# A nanobody against 8-oxo-dGTP diphosphatase

The target is 8-oxo-dGTP diphosphatase from Actinomycetes.

Target sequence: MPFEPFRAAVAVHGILRDGERTLLMRRADTTHRDGQLALPAGHLDGGEDAVAGLVRELREELGIAADPGACRLRVLVHTAPEHAEDFEYLHLFFDVGGWLGTPRIAEPHKCTELLWADTRTPPPDLVDYVGAALAAAERGETFARHGWPPAQH

Starting nanobody, numbered sequentially along the chain: QVQLVESGGGLVQAGGSLRLSCAASGYSISKLAVGWFRQAPGKEREGVAAMNGKTGNTLYADSVKGRFTISRDKGKNTVYLQMDSLKPEDTATYYCAAKKKWGNMFKMEHWGQGTQVTVSS

Structure prediction before any mutation:
Amino acid sequence: MPFEPFRAAVAVHGILRDGERTLLMRRADTTHRDGQLALPAGHLDGGEDAVAGLVRELREELGIAADPGACRLRVLVHTAPEHAEDFEYLHLFFDVGGWLGTPRIAEPHKCTELLWADTRTPPPDLVDYVGAALAAAERGETFARHGWPPAQH
Amino acid sequence: QVQLVESGGGLVQAGGSLRLSCAASGYSISKLAVGWFRQAPGKEREGVAAMNGKTGNTLYADSVKGRFTISRDKGKNTVYLQMDSLKPEDTATYYCAAKKKWGNMFKMEHWGQGTQVTVSS
């Protein structure tokens, strides 16, 4: 029988730092996690590598030009689907080591606020898997699971 | 201490070209992040172009991409901004700025005095 590979959605997230602070965006006009804080992020569109997708998303959301040569994968988070019909996600979290421009809300229908926050004391309304990723990064971990049942057997 | 001196500004007709120079002293431009910024009267200063001195990578604001080119001459320790297809909206004081660490380019550590560019219609 032909092999049909499993498929998951891929999202890319940018960690932009100013000293000890990390840039967060308040989500708007969404059915899920509306009003919560997250990193700048988006889905890969296919036909682009993960860094190219990240650079595109940062331009669209924040109006900044990020240096693809200074993007480094920090953490991968594998999330379980919340409902049976949802996708599994691979969330790729990149340090963004350089960019030109001042971050601004370039998509006001999707974002109502930009906030520079010290995520070692995370705001209480931070999206859960984003919080898991940033905590894993602080521990020096490069992989995390989120939303999976405890191991069996 | 890093010092930066801009030159090459002036008056030019729309559609014309200018080349700005930023002569650096006190530190090698191959170890600096160098950027060009501009400020029109009544507006906030904005980043126009930047170069990572270690890698040579360049970044441009969308408003100038395809028209402006940042470059350097390591022997002269000088960074340039070639400005082509100039528009009246490009009228501003242009500043060269530098920092030692590639990163957040809206927070620069060293600034030049600026050079005026005026584009008439």
């Amino acid at each position: 029988m032909p092999f049909e590979p499993f498929r998951a959605a891929v999202a890319v997230h940018g960690i932009l730092r100013d000293g000890e602070r990390t840039l967060l965006m308040r989500r708007a006009d969404t059915t899920h996690r509306d009003g919560q804080l997250a990193l700048p992020a988006g889905h890969l569109d296919g036909g682009e590598d993960a860094v190219a997708g990240l650079v595109r998303e940062l331009r669209e959301e924040l109006g900044i030009a990020a240096d693809p040569g200074a993007c480094r994968l920090r953490v991968l988070v594998h999330t379980a689907p919340e409902h049976a019909e949802d996708f599994e996600y691979l969330h790729l979290f990149f340090d963004v080591g350089g960019w030109l421009g001042t971050p601004r809300i370039a998509e006001p229908h999707k974002c109502t606020e930009l906030l520079w926050a010290d995520t070692r004391t995370p705001p209480p309304d931070l999206v859960d898997y984003v919080g898991a990723a940033l905590a894993a990064a602080e521990r020096g971990e490069t992989f995390a699971r989120h939303g999976w049942p405890p191991a069996q057997h | 201490q890093v010092q930066l001196v801009e030159s090459g500004g002036g008056l030019v007709q729309a559609g014309g070209s200018l080349r700005l120079s930023c002569a650096a002293s006190g530190y090698s431009i191959s170890k600096l992040a160098v950027g060009w910024f501009r400020q029109a009267p009544g507006k906030e200063r904005e980043g126009v172009a930047a170069m990572n001195g270690k890698t040579g990578n360049t970044l441009y604001a969308d408003s100038v991409k395809g028209r402006f080119t940042i470059s350097r001459d390591k022997g002269k320790n000088t960074v340039y901004l070639q400005m082509d297809s100039l528009k009246p909206e490009d009228t501003a004081t242009y500043y060269c700025a530098a920092k030692k660490k590639w990163g957040n380019m809206f927070k620069m550590e060293h600034w030049g005095q600026g050079t005026q560019v005026t584009v008439s219609s």

All structures and binding effects described here are predicted by computation, and none has been measured.

## CDR2 and CDR3 along the target's loops

The first trial is p.Asn57Asp + p.Asn104His + p.Phe106Glu. In the binder, Asn57 hydrogen-bonds to target Asp67, Asn104 rests on target Trp99, and Phe106 covers target Trp99, Thr102, Pro103 and Trp116. The predicted verdict is an improved binder, which becomes the working design. His104 now also reaches target Asp18, and Glu106 trades the aromatic packing for a hydrogen bond to the backbone of target Gly101. These gains may offset placing Asp57 beside the like-charged Asp67, though no swap can be credited separately.

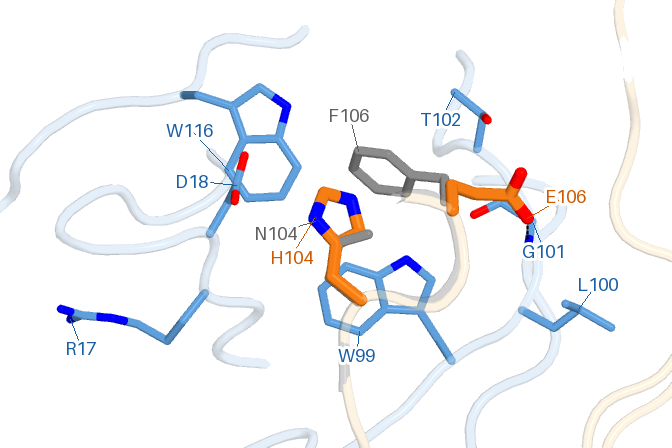
The swaps p.Phe106Glu + p.Asn104His near target Asp18, Trp99 and Gly101, with old side chains gray, new ones orange and target residues blue. Dashes in these pictures mark polar contacts in a single prediction; only those that persist from model to model count as bonds in the text.

Next comes p.Asp57Glu + p.Leu59Phe. Asp57 lies against target Asp67, and Leu59 nestles among target Ala66, Asp67, Trp99 and Leu100. Predicted binding worsens sharply. The variant has no reliable docking position, so crowding by the phenyl ring or repulsion from the longer acid can only be guesses.

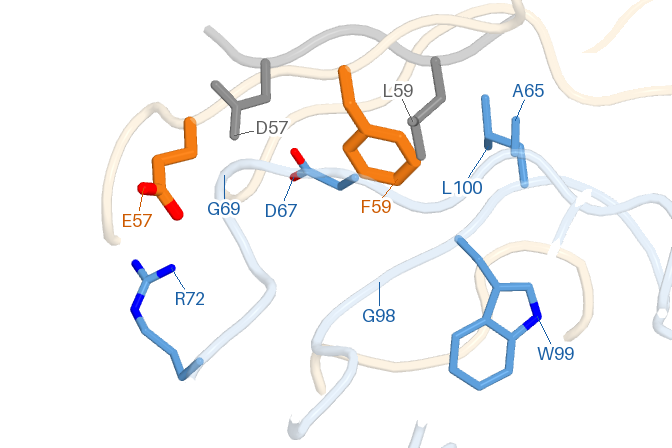
The swaps p.Leu59Phe + p.Asp57Glu near target Asp67, Trp99 and Leu100.

The swap p.Leu59Pro alters only that leucine, between target Ala66 and Leu100. This form is predicted to perform far worse than the working design, and cannot be placed with confidence. Proline has less reach and no backbone NH, so it probably sacrifices packing and disturbs the binder's strand.

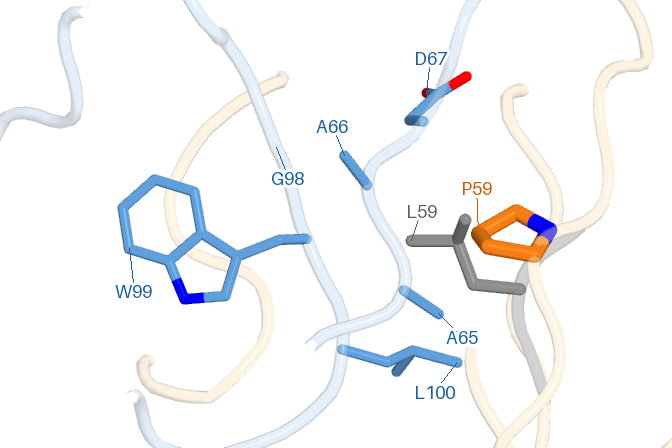
The swap p.Leu59Pro near target Ala66, Trp99 and Leu100.

In p.Lys100Asp + p.His104Asn + p.Lys107Gly, all within CDR3, Lys100 has no lasting target contact, His104 touches target Asp18 and Trp99, and Lys107 forms a salt bridge with Asp18. The predicted call is reduced binding. Asn104 keeps only Trp99, while Gly107 and Asp100 make no stable contact. Losing the hold on Asp18 is the likely cost.

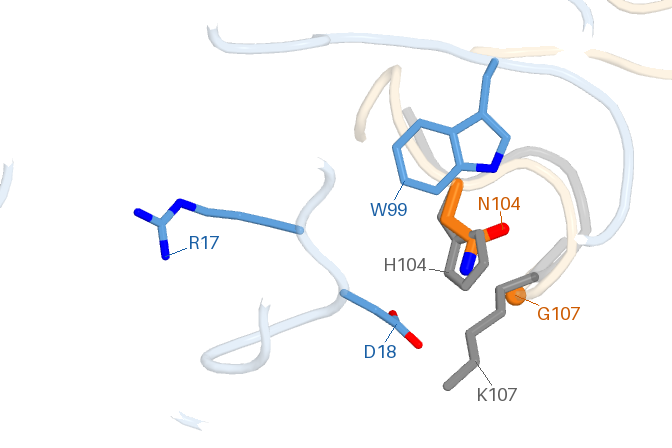
The swaps p.His104Asn + p.Lys107Gly near target Asp18 and Trp99.

With p.Leu59Thr, the leucine lying on target Trp99 and Leu100 gives way to a small polar residue. The computed verdict is a badly impaired binder, with no dependable placement. A hydroxyl probably suits this largely nonpolar patch poorly.

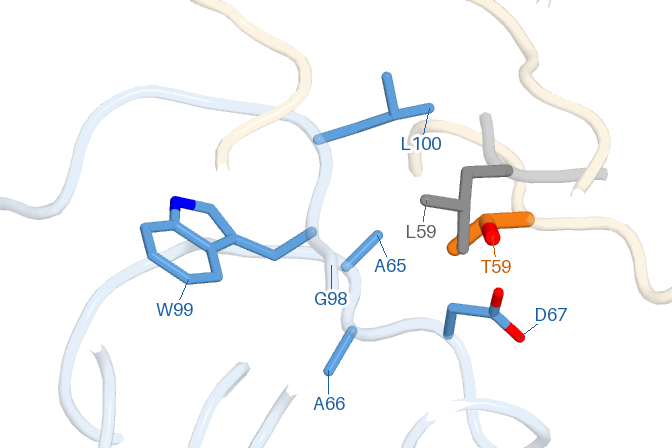
The swap p.Leu59Thr near target Ala66, Trp99 and Leu100.

## Around target Asp67 and Trp99

The swap p.Asp57Lys reverses the charge of the residue facing target Asp67. Modelled binding worsens. Lys57 touches Asp67 but forms no salt bridge, and the contacts do not explain why the like-charged aspartate does better.

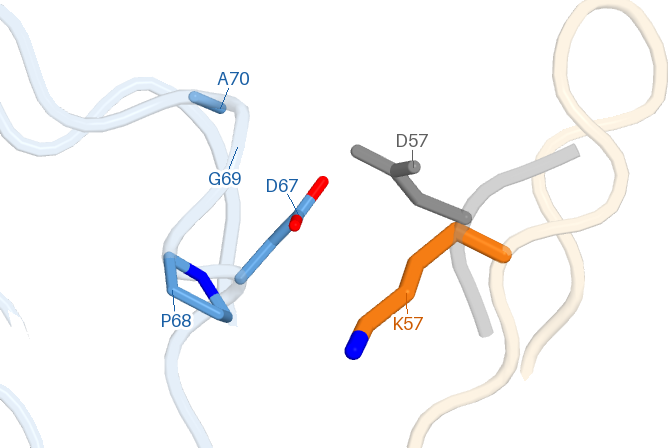
The swap p.Asp57Lys near target Asp67 and Pro68.

The pair p.Asp57Tyr + p.Trp102Ser replaces that aspartate along with the binder's Trp102, which hydrogen-bonds to target Asp67 and lies against it and Gly98. The variant is expected to perform far below the working design. Tyr57 meets target Asp67 and Pro68, and binder Asn52 gains a hydrogen bond to Asp67, but Ser102 merely grazes target Gly97. Losing the indole, both a donor and a broad packing surface, is a plausible cause.

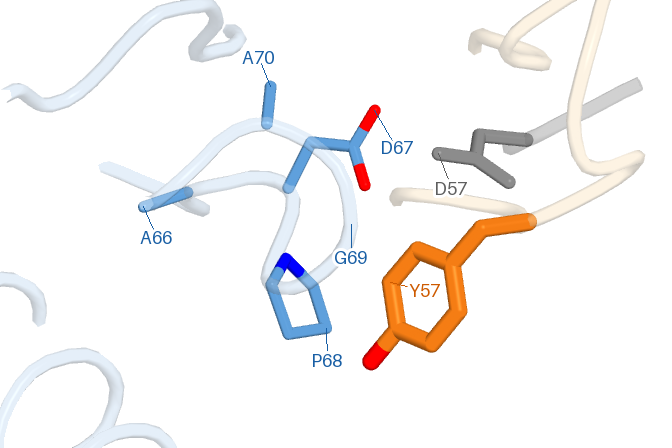
The swap p.Asp57Tyr near target Asp67 and Pro68.

In p.Asp57Ser + p.Leu59Asp, the acid beside target Asp67 goes, and a new one replaces the leucine on target Trp99 and Leu100. The prediction calls for much reduced binding, and yields no trustworthy complex. A carboxylate at 59 would probably be partly buried next to Asp67, a costly arrangement.

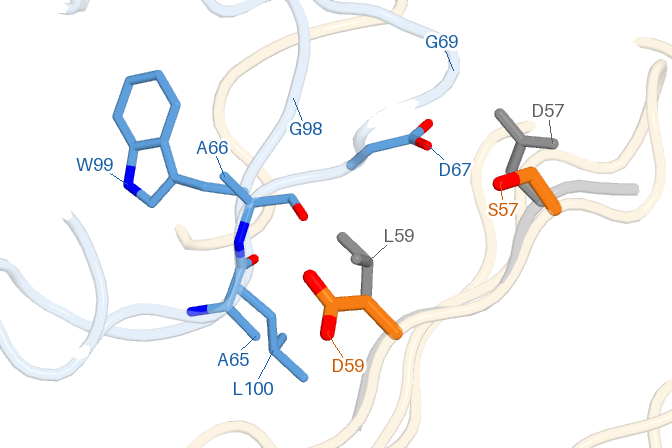
The swaps p.Leu59Asp + p.Asp57Ser, laid onto the earlier design's pose, near target Asp67, Trp99 and Leu100.

The swap p.Met105Trp enlarges a residue that packs against target Trp99 and Leu100 and makes a backbone hydrogen bond with Trp99. The predicted verdict is a severely impaired binder. Trp105 loses those contacts and sits on target Asp67 and Gly98, while binder Asp57 and Trp102 lose their hold on Asp67. The ring seems too bulky for methionine's place and appears to displace its neighbors.

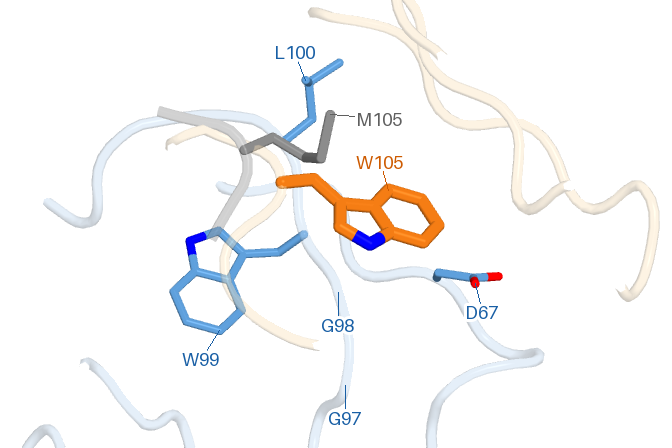
The swap p.Met105Trp near target Asp67, Gly98 and Trp99.

The pair p.Ala50Val + p.Leu59Phe adds bulk around target Leu100, which Ala50 just brushes and Leu59 rests against. Predicted binding falls steeply, and no convincing arrangement emerges. Both variants with Phe59 behave this way, suggesting that the ring fits poorly, though neither tests it alone.

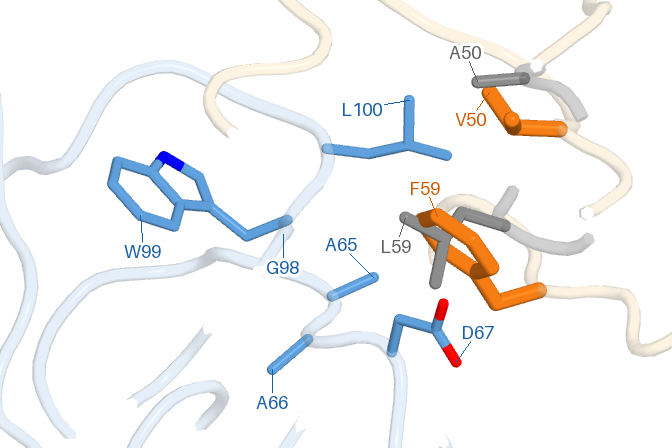
The swaps p.Leu59Phe + p.Ala50Val near target Trp99 and Leu100.

## CDR3 and the target stretch from Gly97 to Pro103

In p.Lys100Asp + p.Met108Ala, neither original residue has a steady contact with the target. This form is predicted to outperform the working design and takes its place. The new residues make no steady contact either, but binder His104 gains a hydrogen bond to the backbone of target Gly101, and Glu106 reaches target Leu100. Binder Leu59, Met105 and Lys107 each shed some packing. The benefit is presumably indirect, perhaps a change in how CDR3 sits.

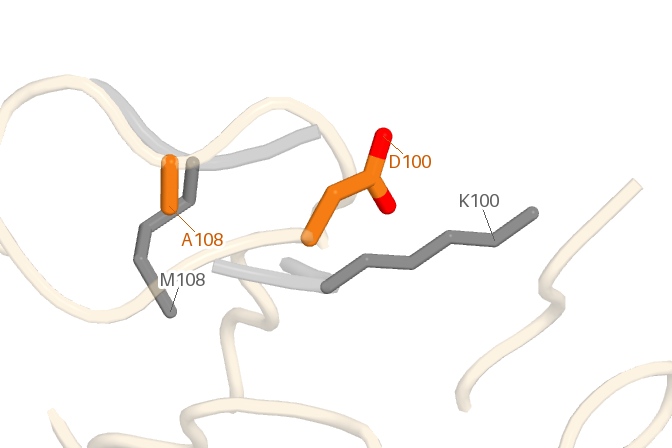
The swaps p.Lys100Asp + p.Met108Ala, with no target residue close enough to be drawn.

Next is p.Asp57Thr + p.Gly103Arg + p.Glu106Asp. Asp57 touches target Asp67, binder Gly103 pairs backbone to backbone with target Gly97 and Trp99, and Glu106 lies on target Leu100 and hydrogen-bonds to Gly101. The computed call is greatly reduced binding. Asp106 bonds to target Gly101 and Thr102, but Thr57 and Arg103 only skim the surface, and the backbone bonds from binder positions 103, 104 and 105 disappear. A side chain at 103 may prevent the close approach that glycine allows.

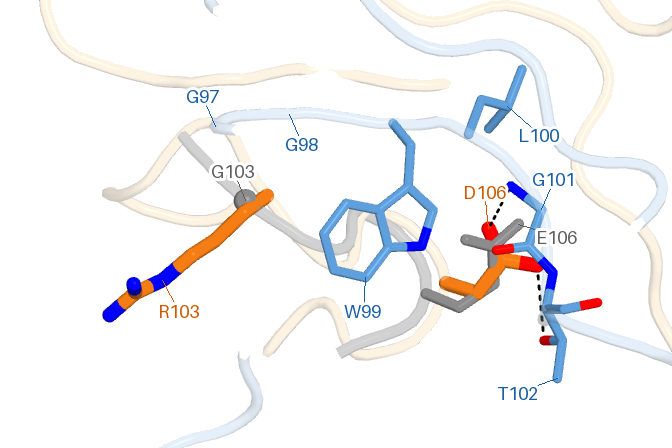
The swaps p.Glu106Asp + p.Gly103Arg near target Gly97, Trp99 and Gly101.

In p.His104Val + p.Met105Val, His104 starts out on target Trp99 and bonded to Gly101, with Met105 paired to the Trp99 backbone. The predicted verdict is a greatly impaired binder. Val104 touches target Asp18 and Trp99, and Val105 touches target Leu100, but the hydrogen bonds are gone. Valine's side chain has no donor, and branching near the backbone may also upset the pairing.

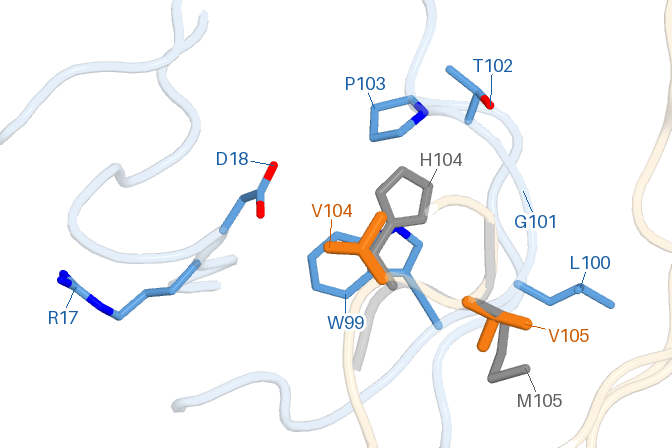
The swaps p.His104Val + p.Met105Val near target Asp18, Trp99 and Leu100.

The swap p.His104Trp puts a larger ring in place of the histidine that contacts target Trp99 and Gly101. Predicted binding improves, making this the working design. Trp104 keeps the Gly101 hydrogen bond and spreads over target Asp18, Trp99, Thr102, Pro103 and Trp116. The indole likely helps by retaining a ring NH while covering the surface that binder Phe106 occupied at the start.

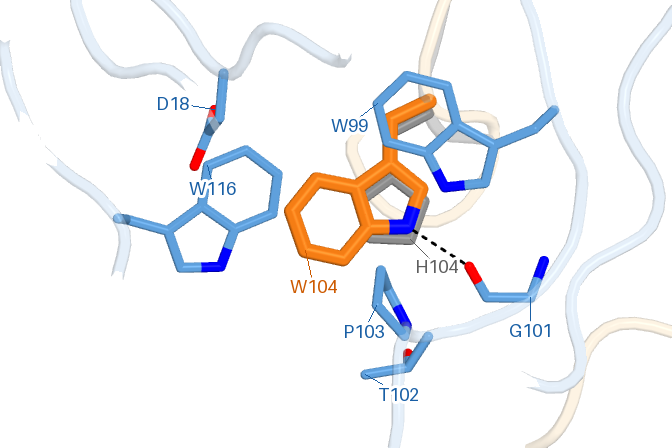
The swap p.His104Trp near target Trp99, Gly101, Pro103 and Trp116.

In p.Asn52Glu + p.Gly103Met + p.Lys107Asn, Asn52 lightly touches target Asp67, Gly103 pairs with target Gly97 and Trp99, and Lys107 bridges to target Asp18. The variant is modelled as far weaker than the working design. Glu52 makes no lasting contact, Met103 meets target Arg17, Gly97 and Trp99 without the backbone bonds, and Asn107 scarcely reaches Asp18. Extra packing apparently cannot replace the pairing and the salt bridge.

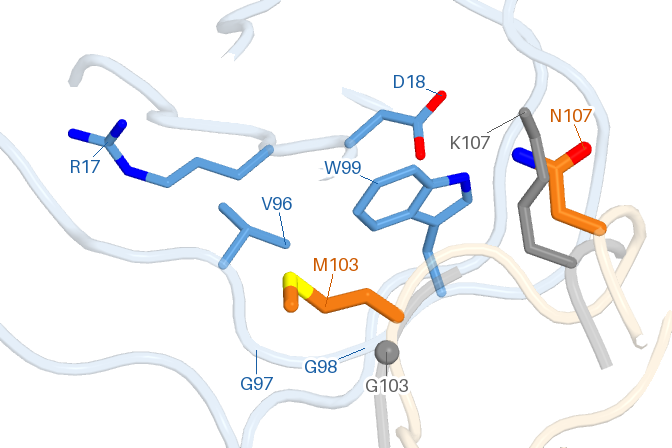
The swaps p.Gly103Met + p.Lys107Asn near target Arg17, Asp18, Gly97 and Trp99.

## CDR2 against target Ala65 and Leu100

The swap p.Leu59Met changes a residue that now touches target Ala65, Ala66, Asp67, Trp99 and Leu100. The predicted call is essentially unchanged binding, so leucine stays. Met59 keeps all but Trp99, and binder Phe37 loses contact with target Leu100. A flexible nonpolar chain of similar size seems to serve equally well.

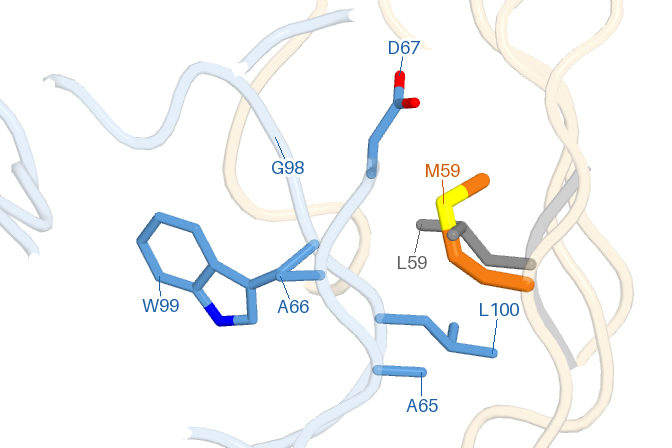
The swap p.Leu59Met near target Ala65, Asp67 and Leu100.

The pair p.Asn52His + p.Leu59Val alters the same leucine and the asparagine that grazes target Asp67. The computed verdict is a roughly equivalent binder, and the working design stands. His52 has no stable contact, while Val59 keeps target Ala65, Asp67 and Leu100. Valine resembles threonine in shape, so polarity may explain threonine's poor showing, although the surrounding designs differ.

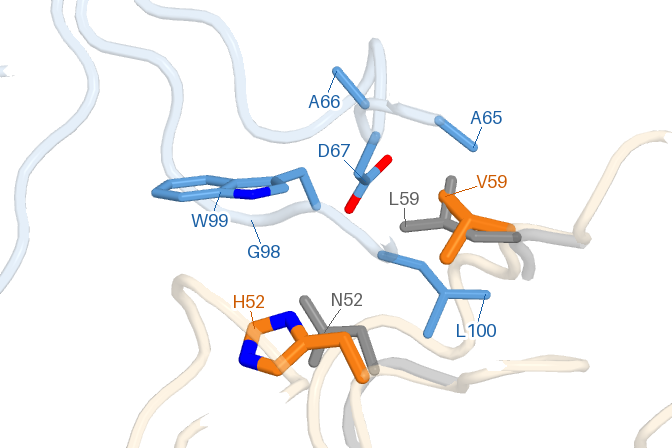
The swaps p.Leu59Val + p.Asn52His near target Ala65, Asp67 and Leu100.

## What the target wants from a binder

The best design carries p.Asn57Asp + p.Lys100Asp + p.Asn104Trp + p.Phe106Glu + p.Met108Ala. It is predicted to bind far better than the start, with a confidently modelled interface.

Its sequence: QVQLVESGGGLVQAGGSLRLSCAASGYSISKLAVGWFRQAPGKEREGVAAMNGKTGDTLYADSVKGRFTISRDKGKNTVYLQMDSLKPEDTATYYCAAKDKWGWMEKAEHWGQGTQVTVSS

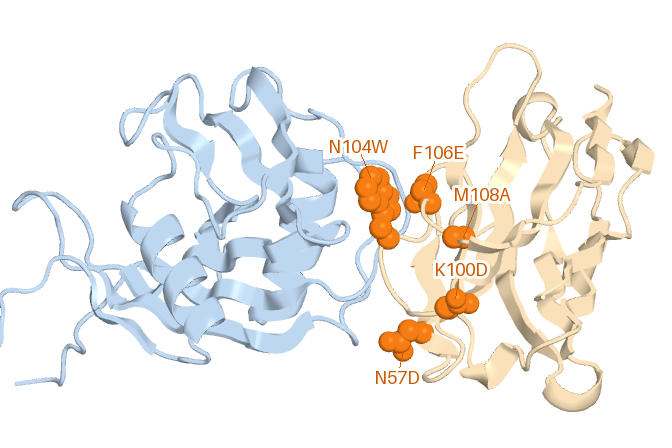
The whole final complex, with the target pale blue, the binder pale orange and side chains that differ from the start as orange spheres.

The predictions favor a CDR3 that pairs with the backbone of target Gly97 and Trp99, through binder Gly103 and Met105. Position 104 does best with tryptophan, which covers target Trp99, Pro103 and Trp116 and bonds to Gly101, as Glu106 also does. On either side, binder Trp102 donates a hydrogen bond to target Asp67 and Lys107 supplies a positive charge for target Asp18, though neither is tested alone.

In CDR2, the predictions favor a medium-sized aliphatic residue at 59, joining binder Phe37 and Ala50 around target Leu100. Aspartate at 57 fares better than lysine despite the neighboring acid. They disfavor proline or polar residues at 59, probably phenylalanine there too, tryptophan at 105, and combinations that put a large side chain at 103 or otherwise break the backbone pairing.